# Mutating a minibinder against archaeal ribosomal protein L6

The binder covers a patch of strands and adjoining loops on archaeal 50S ribosomal protein L6, where nonpolar side chains lie among charged ones. All structures and binding outcomes here are computed predictions, and none comes from an assay.

Target sequence: MKKHIKVAIEIPKGVIITREGSAIKVKGPKGEIKRETGTRSVEILISQESITLEREKATKREKSKMFSLRAHINNAIRNVQQSSSYKLKICASHFPMNVTVQKGVLTIKNFVGEKVPRVMKLPQNVEVAVSGDTITVTGTDGETVGRTAGLIEQFSQVKEKDRRIFQDGIYIVEKEGVQV

Starting binder, 71 residues: GEEEREEILETLIELVVVLAEEMADEELSDEELREVIEHLVRQNGIDPDDVSEESWQELMRVFRAAVAELQ

Predicted complex (target, then binder):
Amino acid sequence: MKKHIKVAIEIPKGVIITREGSAIKVKGPKGEIKRETGTRSVEILISQESITLEREKATKREKSKMFSLRAHINNAIRNVQQSSSYKLKICASHFPMNVTVQKGVLTIKNFVGEKVPRVMKLPQNVEVAVSGDTITVTGTDGETVGRTAGLIEQFSQVKEKDRRIFQDGIYIVEKEGVQV
Amino acid sequence: GEEEREEILETLIELVVVLAEEMADEELSDEELREVIEHLVRQNGIDPDDVSEESWQELMRVFRAAVAELQ
Repeated sequence: MKKHIKVAIEIPKGVIITREGSAIKVKGPKGEIKRETGTRSVEILISQESITLEREKATKREKSKMFSLRAHINNAIRNVQQSSSYKLKICASHFPMNVTVQKGVLTIKNFVGEKVPRVMKLPQNVEVAVSGDTITVTGTDGETVGRTAGLIEQFSQVKEKDRRIFQDGIYIVEKEGVQV
Repeated sequence: GEEEREEILETLIELVVVLAEEMADEELSDEELREVIEHLVRQNGIDPDDVSEESWQELMRVFRAAVAELQ
């Protein structure tokens, strides 16, 4: 059964939403994000205070796409207002490990006494900084920031060893300002 | 595909340069160097059997060249 669907999204102060062809550009204090709308059948009305998605005779599939688009717009608004941030802690007991980041490459020396350094390429569009025993991963795209933090944690795992004995590693301790 | 293999090799080249800088003071035989690069390959989730012999020789040349530039 087709229904009239109208959803509105409030635009907070400091955020500007404009239309660029088939995409919507969301600009805020922390940067800008461009999202394709993915549909031509949904009316999109943009004012200074709100963005409205409307379809007079929406099918079930069109309704699903509208709510997905609403979720993407809400996420973009949040992301341009506040950078995503993850914190990891360097944990070592007997073998102090040395972690550095240069030219987009993370290097771990002396990991559980290993003589060959571990090196990995970091994804683009994130900043990774090491300060003391803390690694901070930041960026405007929360999915990339979270994925990068996960890769670093996975990269620091001791394979084929009993984890009750070898607890050294780099562990996520804060996600988006919330301790975990 | 061919594009994915080229991207993997380019990434490995970047990592080998960094590794060479960290290990510049080590004197490595060709066998030892191949073992070191194999470790790097495995650490980055790549099956060493998927790396062609041509790529192995390129990675070893890159390592040696990077060490030489630091002299």

The binder's first helix lies across target Val105, Thr107 and the stretch from Val116 to Lys121, and its second helix meets Val116, Arg118 and Val119. Each mutant is made from and compared with the reference, the best design so far, beginning with the starting binder. Mutations always refer to the binder.

## 1. V18L+M23F

Where is V18L+M23F predicted to land relative to the reference?

Result: Far below it. In the reference's first helix, Val18 rests on target Val105, and Met23 on target Val116 and Pro117. With both enlarged, the binder cannot be placed reliably. Crowding is plausible, but this pair alone cannot show which mutation is responsible.

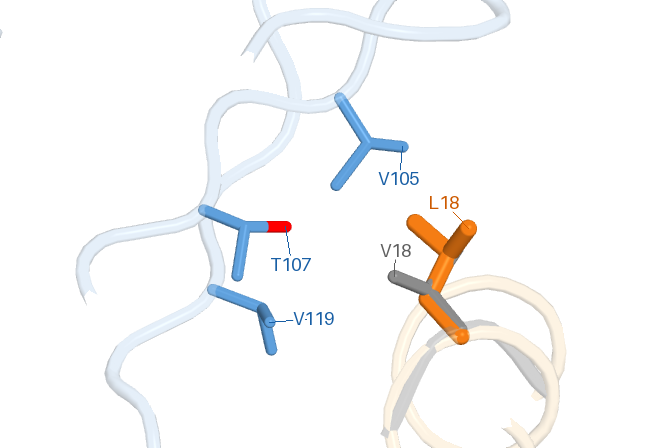
V18L, laid onto the reference pose near target Val105, Thr107 and Val119, with the old side chain gray, the new one orange and target residues blue. Each close-up shows one of several predicted models, with close polar atoms joined by dashes; a bond that most other predictions lack is treated as absent in the text.

## 2. L15S

Does L15S favor or disfavor predicted binding?

Result: It strongly disfavors it. Leu15, in the first helix, nestles against target Val105, Val119, Met120 and Lys121. The serine mutant has no dependable bound arrangement, probably because a small polar side chain cannot fill this largely nonpolar site.

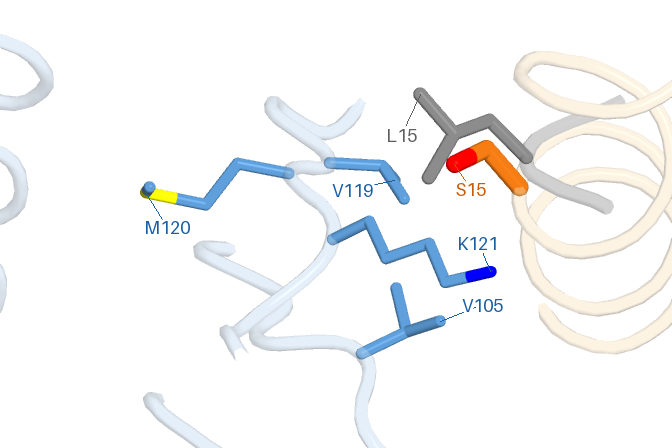
L15S with target Val105, Val119, Met120 and Lys121.

## 3. V18L

Is V18L alone a predicted improvement over the reference?

Result: No, it is a large step backward. Valine sits against target Val105, whereas leucine leaves the binder's position uncertain. One extra carbon and a shifted branch point seem too much for this space. V18L is thus enough to produce the loss seen in mutant 1, and the effect of M23F stays unknown.

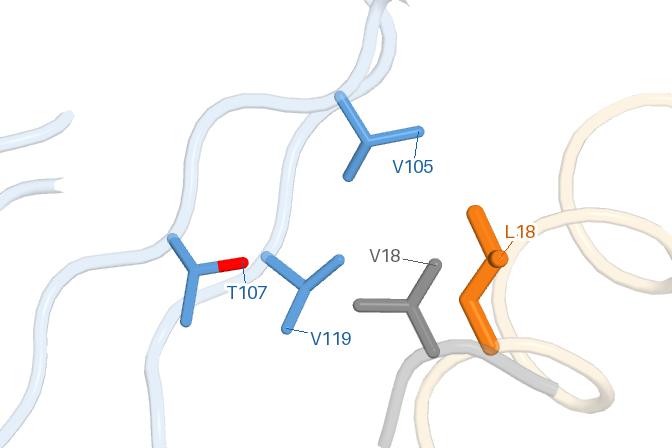
V18L with target Val105, Thr107 and Val119.

## 4. V18M

Is V18M expected to bind more strongly than the reference?

Result: No, more weakly. Met18 keeps the contact with target Val105 and also reaches Gln102, yet the added contact brings no net gain. A flexible, unbranched chain may adapt better than leucine does, but compact valine appears to fit best.

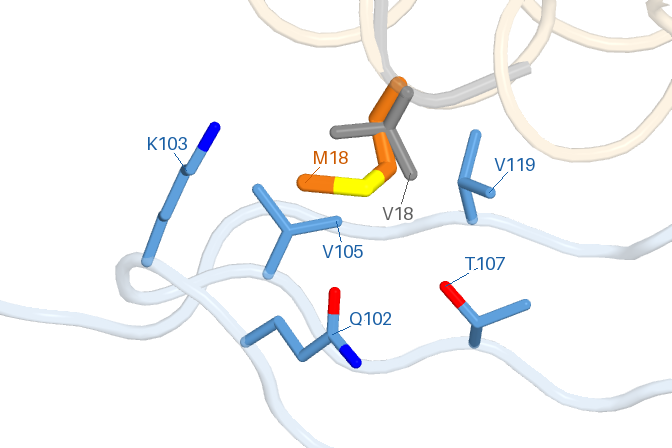
V18M with target Gln102, Lys103, Val105, Thr107 and Val119.

## 5. L19K

Does L19K make the modelled binder stick better?

Result: No, predicted binding is far worse. Leu19, in the first helix, lies against the ring of target Pro117. With lysine, no convincing complex emerges. Burying a charge against that nonpolar ring would likely be costly.

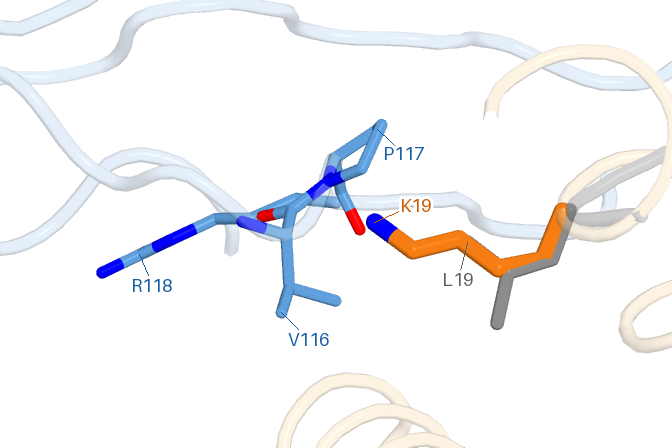
L19K, laid onto the reference pose near target Val116, Pro117 and Arg118.

## 6. L40V

Does L40V reduce predicted affinity?

Result: No, it seems to increase it. Leucine and valine at this second-helix position both touch target Val119. The difference appears nearby, where binder Gln43 gains hydrogen bonds to the backbone of target Pro117 and Val119. The shorter side chain may let the helix settle into a better position for them. This mutant becomes the reference.

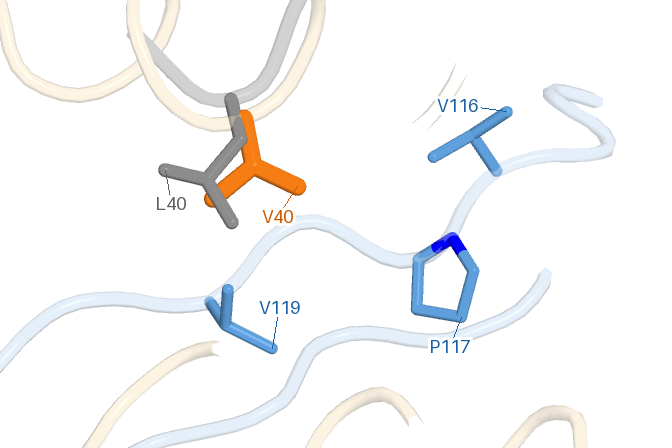
L40V with target Val116, Pro117 and Val119.

## 7. Q43R+E69A

Where does Q43R+E69A land relative to the reference in the predictions?

Result: Above it. Gln43, in the second helix, bonds to the backbone of target Pro117 and Val119 and leans on Arg118 and Phe155. Arg43 gives up those bonds and the Phe155 contact but forms a salt bridge with target Glu114. It still rests against Arg118, despite their like charges.

Position 69, in the third helix, makes no lasting target contact as either residue. The salt bridge is therefore the likelier source of the gain, although neither mutation is tested alone. Both join the reference.

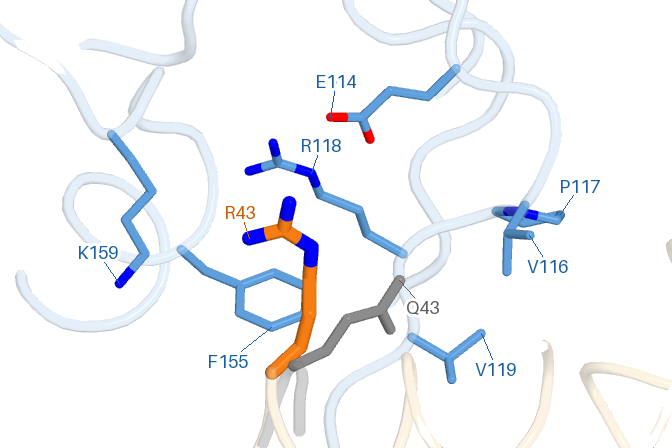
Q43R with target Glu114, Val116, Pro117, Arg118, Val119, Phe155 and Lys159.

## 8. H39L

Is H39L expected to favor or disfavor binding?

Result: It favors binding. His39 in the second helix touches target Val116, and leucine keeps that contact with a wholly nonpolar side chain, probably a better partner for valine. Binder Arg43 also gains hydrogen bonds to the backbone of target Val116 and Pro117. The reference now carries H39L+L40V+Q43R+E69A.

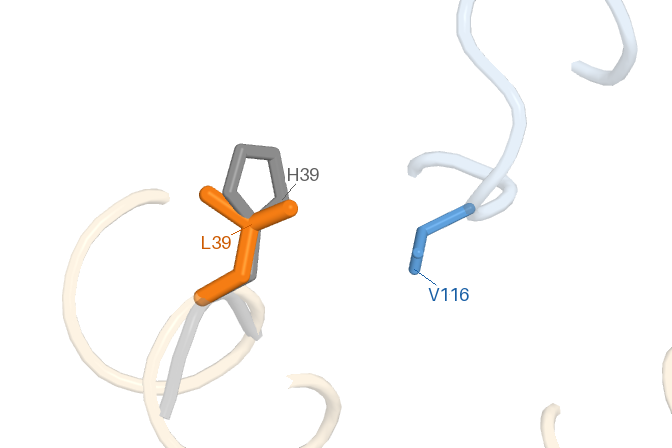
H39L with target Val116.

## 9. E6R+E32R

Is E6R+E32R a predicted improvement?

Result: No, it is on par. Neither Glu6 in the first helix nor Glu32 in the second engages the target consistently. Arg6 does not either, and Arg32 only grazes target Val116. These charge reversals seem too peripheral to matter, and the reference stands.

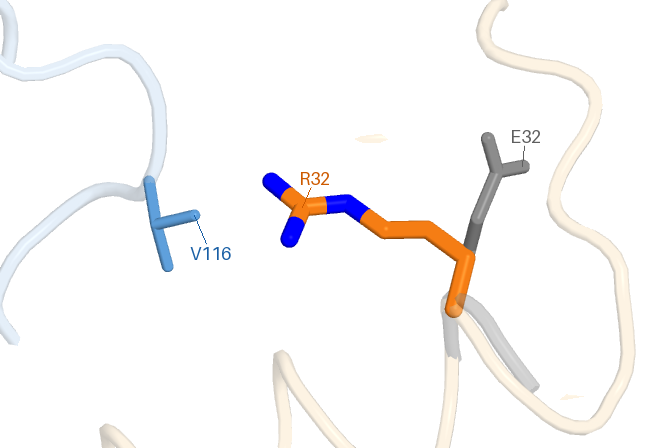
E32R with target Val116.

## 10. E32R+I37L

Is E32R+I37L computed to be a stronger binder than the reference?

Result: No, about equivalent. Arg32 again just brushes target Val116. Position 37, also in the second helix, has no persistent target contact as isoleucine or leucine, so the pair adds little to the interface. Neither mutation is kept.

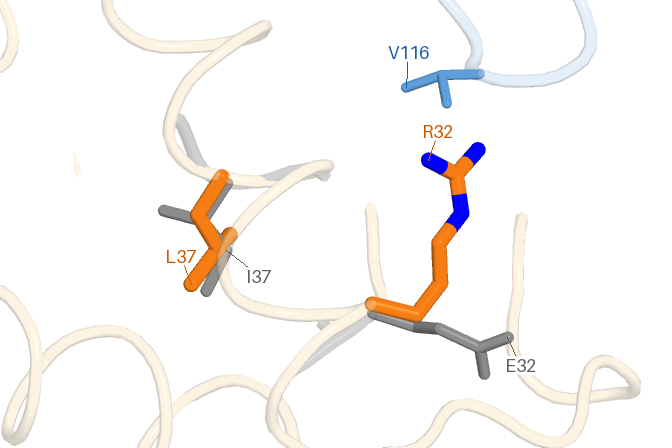
E32R+I37L with target Val116.

## 11. D47E

Does D47E help the binder stick in the model?

Result: No, predicted binding stays roughly where it is. Asp47 lies in a binder loop with no regular target partner. Glutamate keeps the charge and adds length but finds no partner either, and the reference retains aspartate.

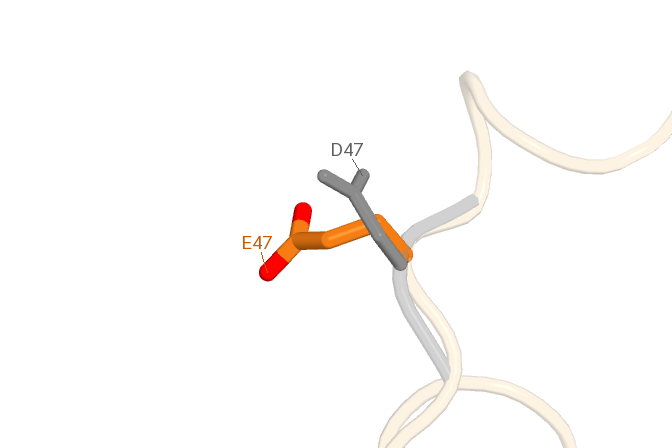
D47E, with no target residue close enough to be drawn.

## 12. A66T

Does A66T lower the expected affinity?

Result: No, it seems steady. Neither alanine nor threonine at this third-helix position holds a contact with the target, so the added hydroxyl and bulk appear to make little difference. The reference is unchanged.

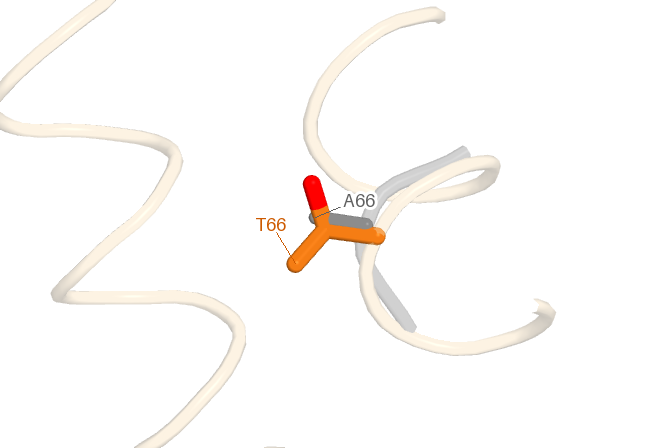
A66T, with no target residue near enough to appear.

## 13. L15E+E22R

Where does the prediction put L15E+E22R relative to the reference?

Result: Far below it, with no trustworthy placement of the binder. Glu15 brings a charge to the site that leucine fills around target Val105 and Val119. Glu22, further along the first helix, touches target Thr107 and forms a salt bridge with Lys109, which arginine would be expected to repel. Either mutation could do harm, and their shares cannot be separated.

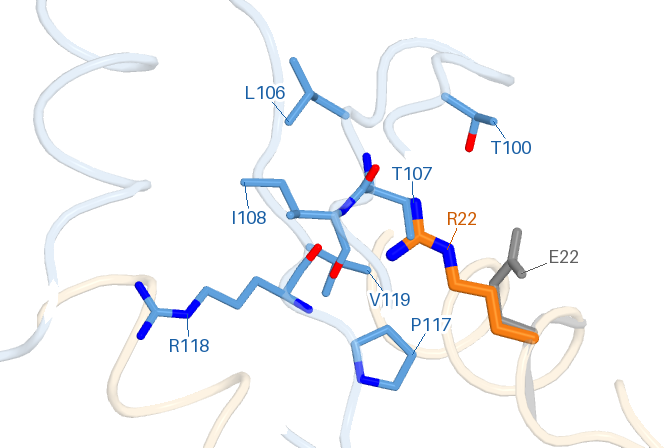
E22R, laid onto the reference pose near target Thr100, Leu106, Thr107, Ile108, Pro117, Arg118 and Val119.

## 14. L15F+R43Y

Does L15F+R43Y favor or disfavor modelled binding?

Result: It heavily disfavors it, and the bound arrangement becomes uncertain. Phenylalanine is nonpolar like Leu15, but its rigid ring may not fit between target Val105 and Lys121. Tyrosine cannot reproduce the salt bridge from Arg43 to target Glu114, and may forfeit the backbone bonds too. The loss cannot be assigned to either mutation alone.

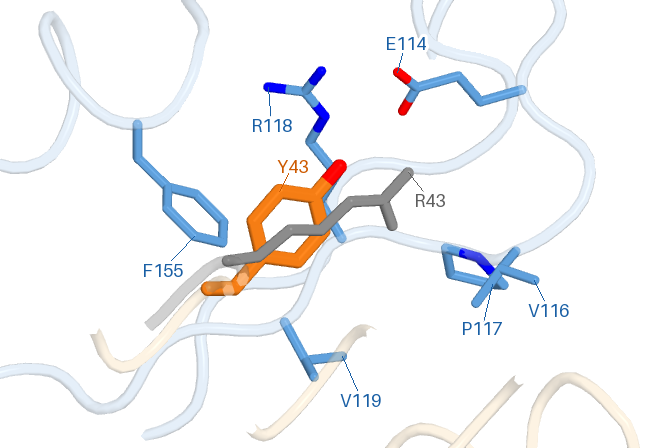
R43Y, laid onto the reference pose near target Glu114, Val116, Pro117, Arg118, Val119 and Phe155.

## 15. V17I

Is V17I predicted to improve on the reference?

Result: No, the two are level. Val17, in the first helix, only skims target Lys103, and isoleucine does the same. Binder Val18 loses the contact it has with Lys103 in the reference, at no evident cost. The mutation is not adopted.

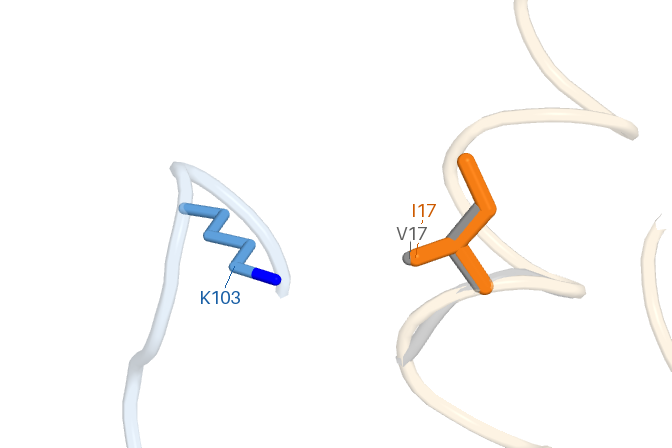
V17I with target Lys103.

## 16. L15A+R43P

Is L15A+R43P expected to be the stronger binder?

Result: No, it is far weaker, and no credible complex is found. Alanine would leave much of the Leu15 site beside target Val105 and Val119 empty. Proline lacks the charge and hydrogen-bond donors that Arg43 offers target Glu114, Val116 and Pro117, and it may distort the second helix. Both explanations remain open.

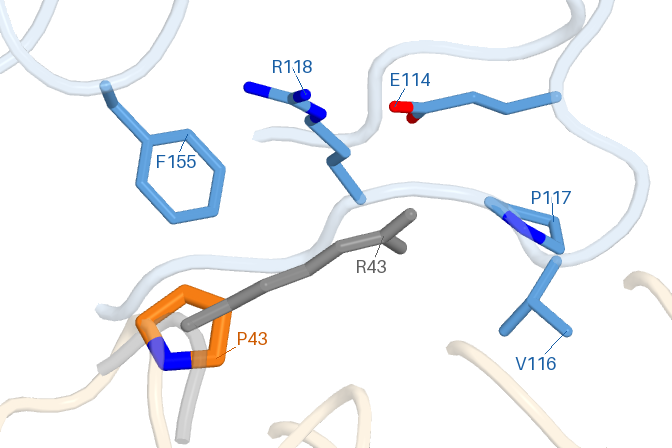
R43P, laid onto the reference pose near target Glu114, Val116, Pro117, Arg118 and Phe155.

## 17. V17E

Does V17E make the binder stick better, as computed?

Result: No, predicted binding is about the same. Glutamate could in principle pair with target Lys103, which Val17 lightly touches, but it makes no stable target contact. Binder Val18 again loses touch with Lys103. A nearby opposite charge does not guarantee a salt bridge, and the reference keeps valine.

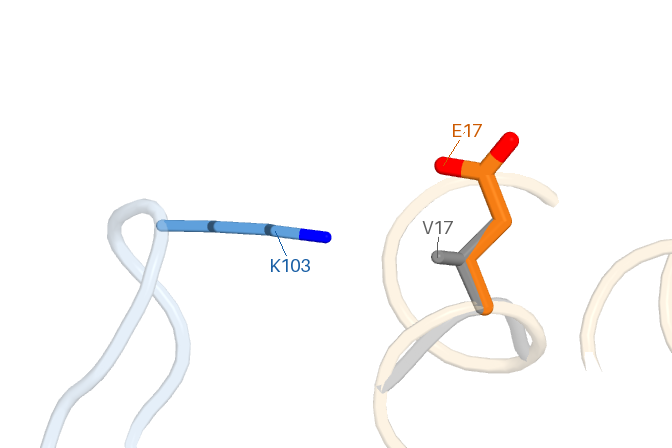
V17E with target Lys103.

## The best design

The best design is mutant 8, carrying H39L+L40V+Q43R+E69A. Its predicted binding is far better than that of the starting binder, and its interface is modelled with confidence.

Final sequence: GEEEREEILETLIELVVVLAEEMADEELSDEELREVIELVVRRNGIDPDDVSEESWQELMRVFRAAVAALQ

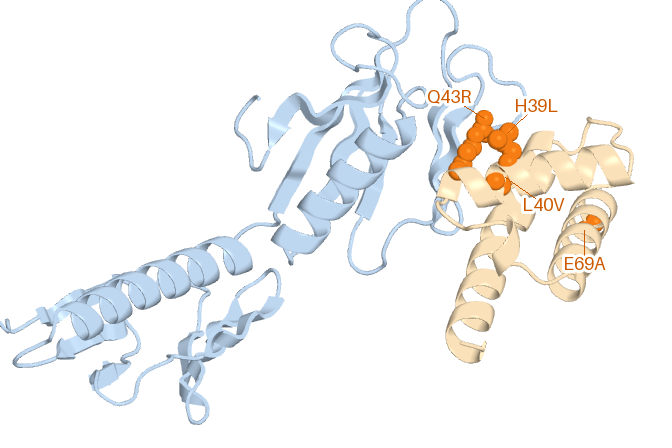
The whole final complex, with the target pale blue, the binder pale orange and side chains that differ from the start shown as orange spheres.

## What this target wants from a binder

The predictions favor closely fitted nonpolar side chains on the binder's first helix: leucine at 15 against target Val105, Val119, Met120 and Lys121, compact valine at 18 against Val105, and leucine at 19 on Pro117. Binder Met23 and Val36 help cover target Val116, though their individual importance is untested.

On the second helix, they favor leucine over histidine at 39, facing target Val116, and valine over leucine at 40, facing Val119. Arginine at 43 appears well suited to reach target Glu114 and the backbone of Val116 and Pro117, although it is never tested singly.

Polar contacts complete the modelled interface. Binder Glu14, Glu21 and Glu22 pair with target Lys121, Lys103 and Lys109 respectively, and binder Asn44 bonds to the backbone of target Val119.

The predictions argue against serine at 15, longer side chains at 18 and lysine at 19. Every mutant that replaces Leu15 fares far worse, though only serine is tried alone. The mutations tried at binder positions 6, 17, 32, 37, 47 and 66 change little, so the predictions favor attention to size and chemistry where the two proteins meet closely.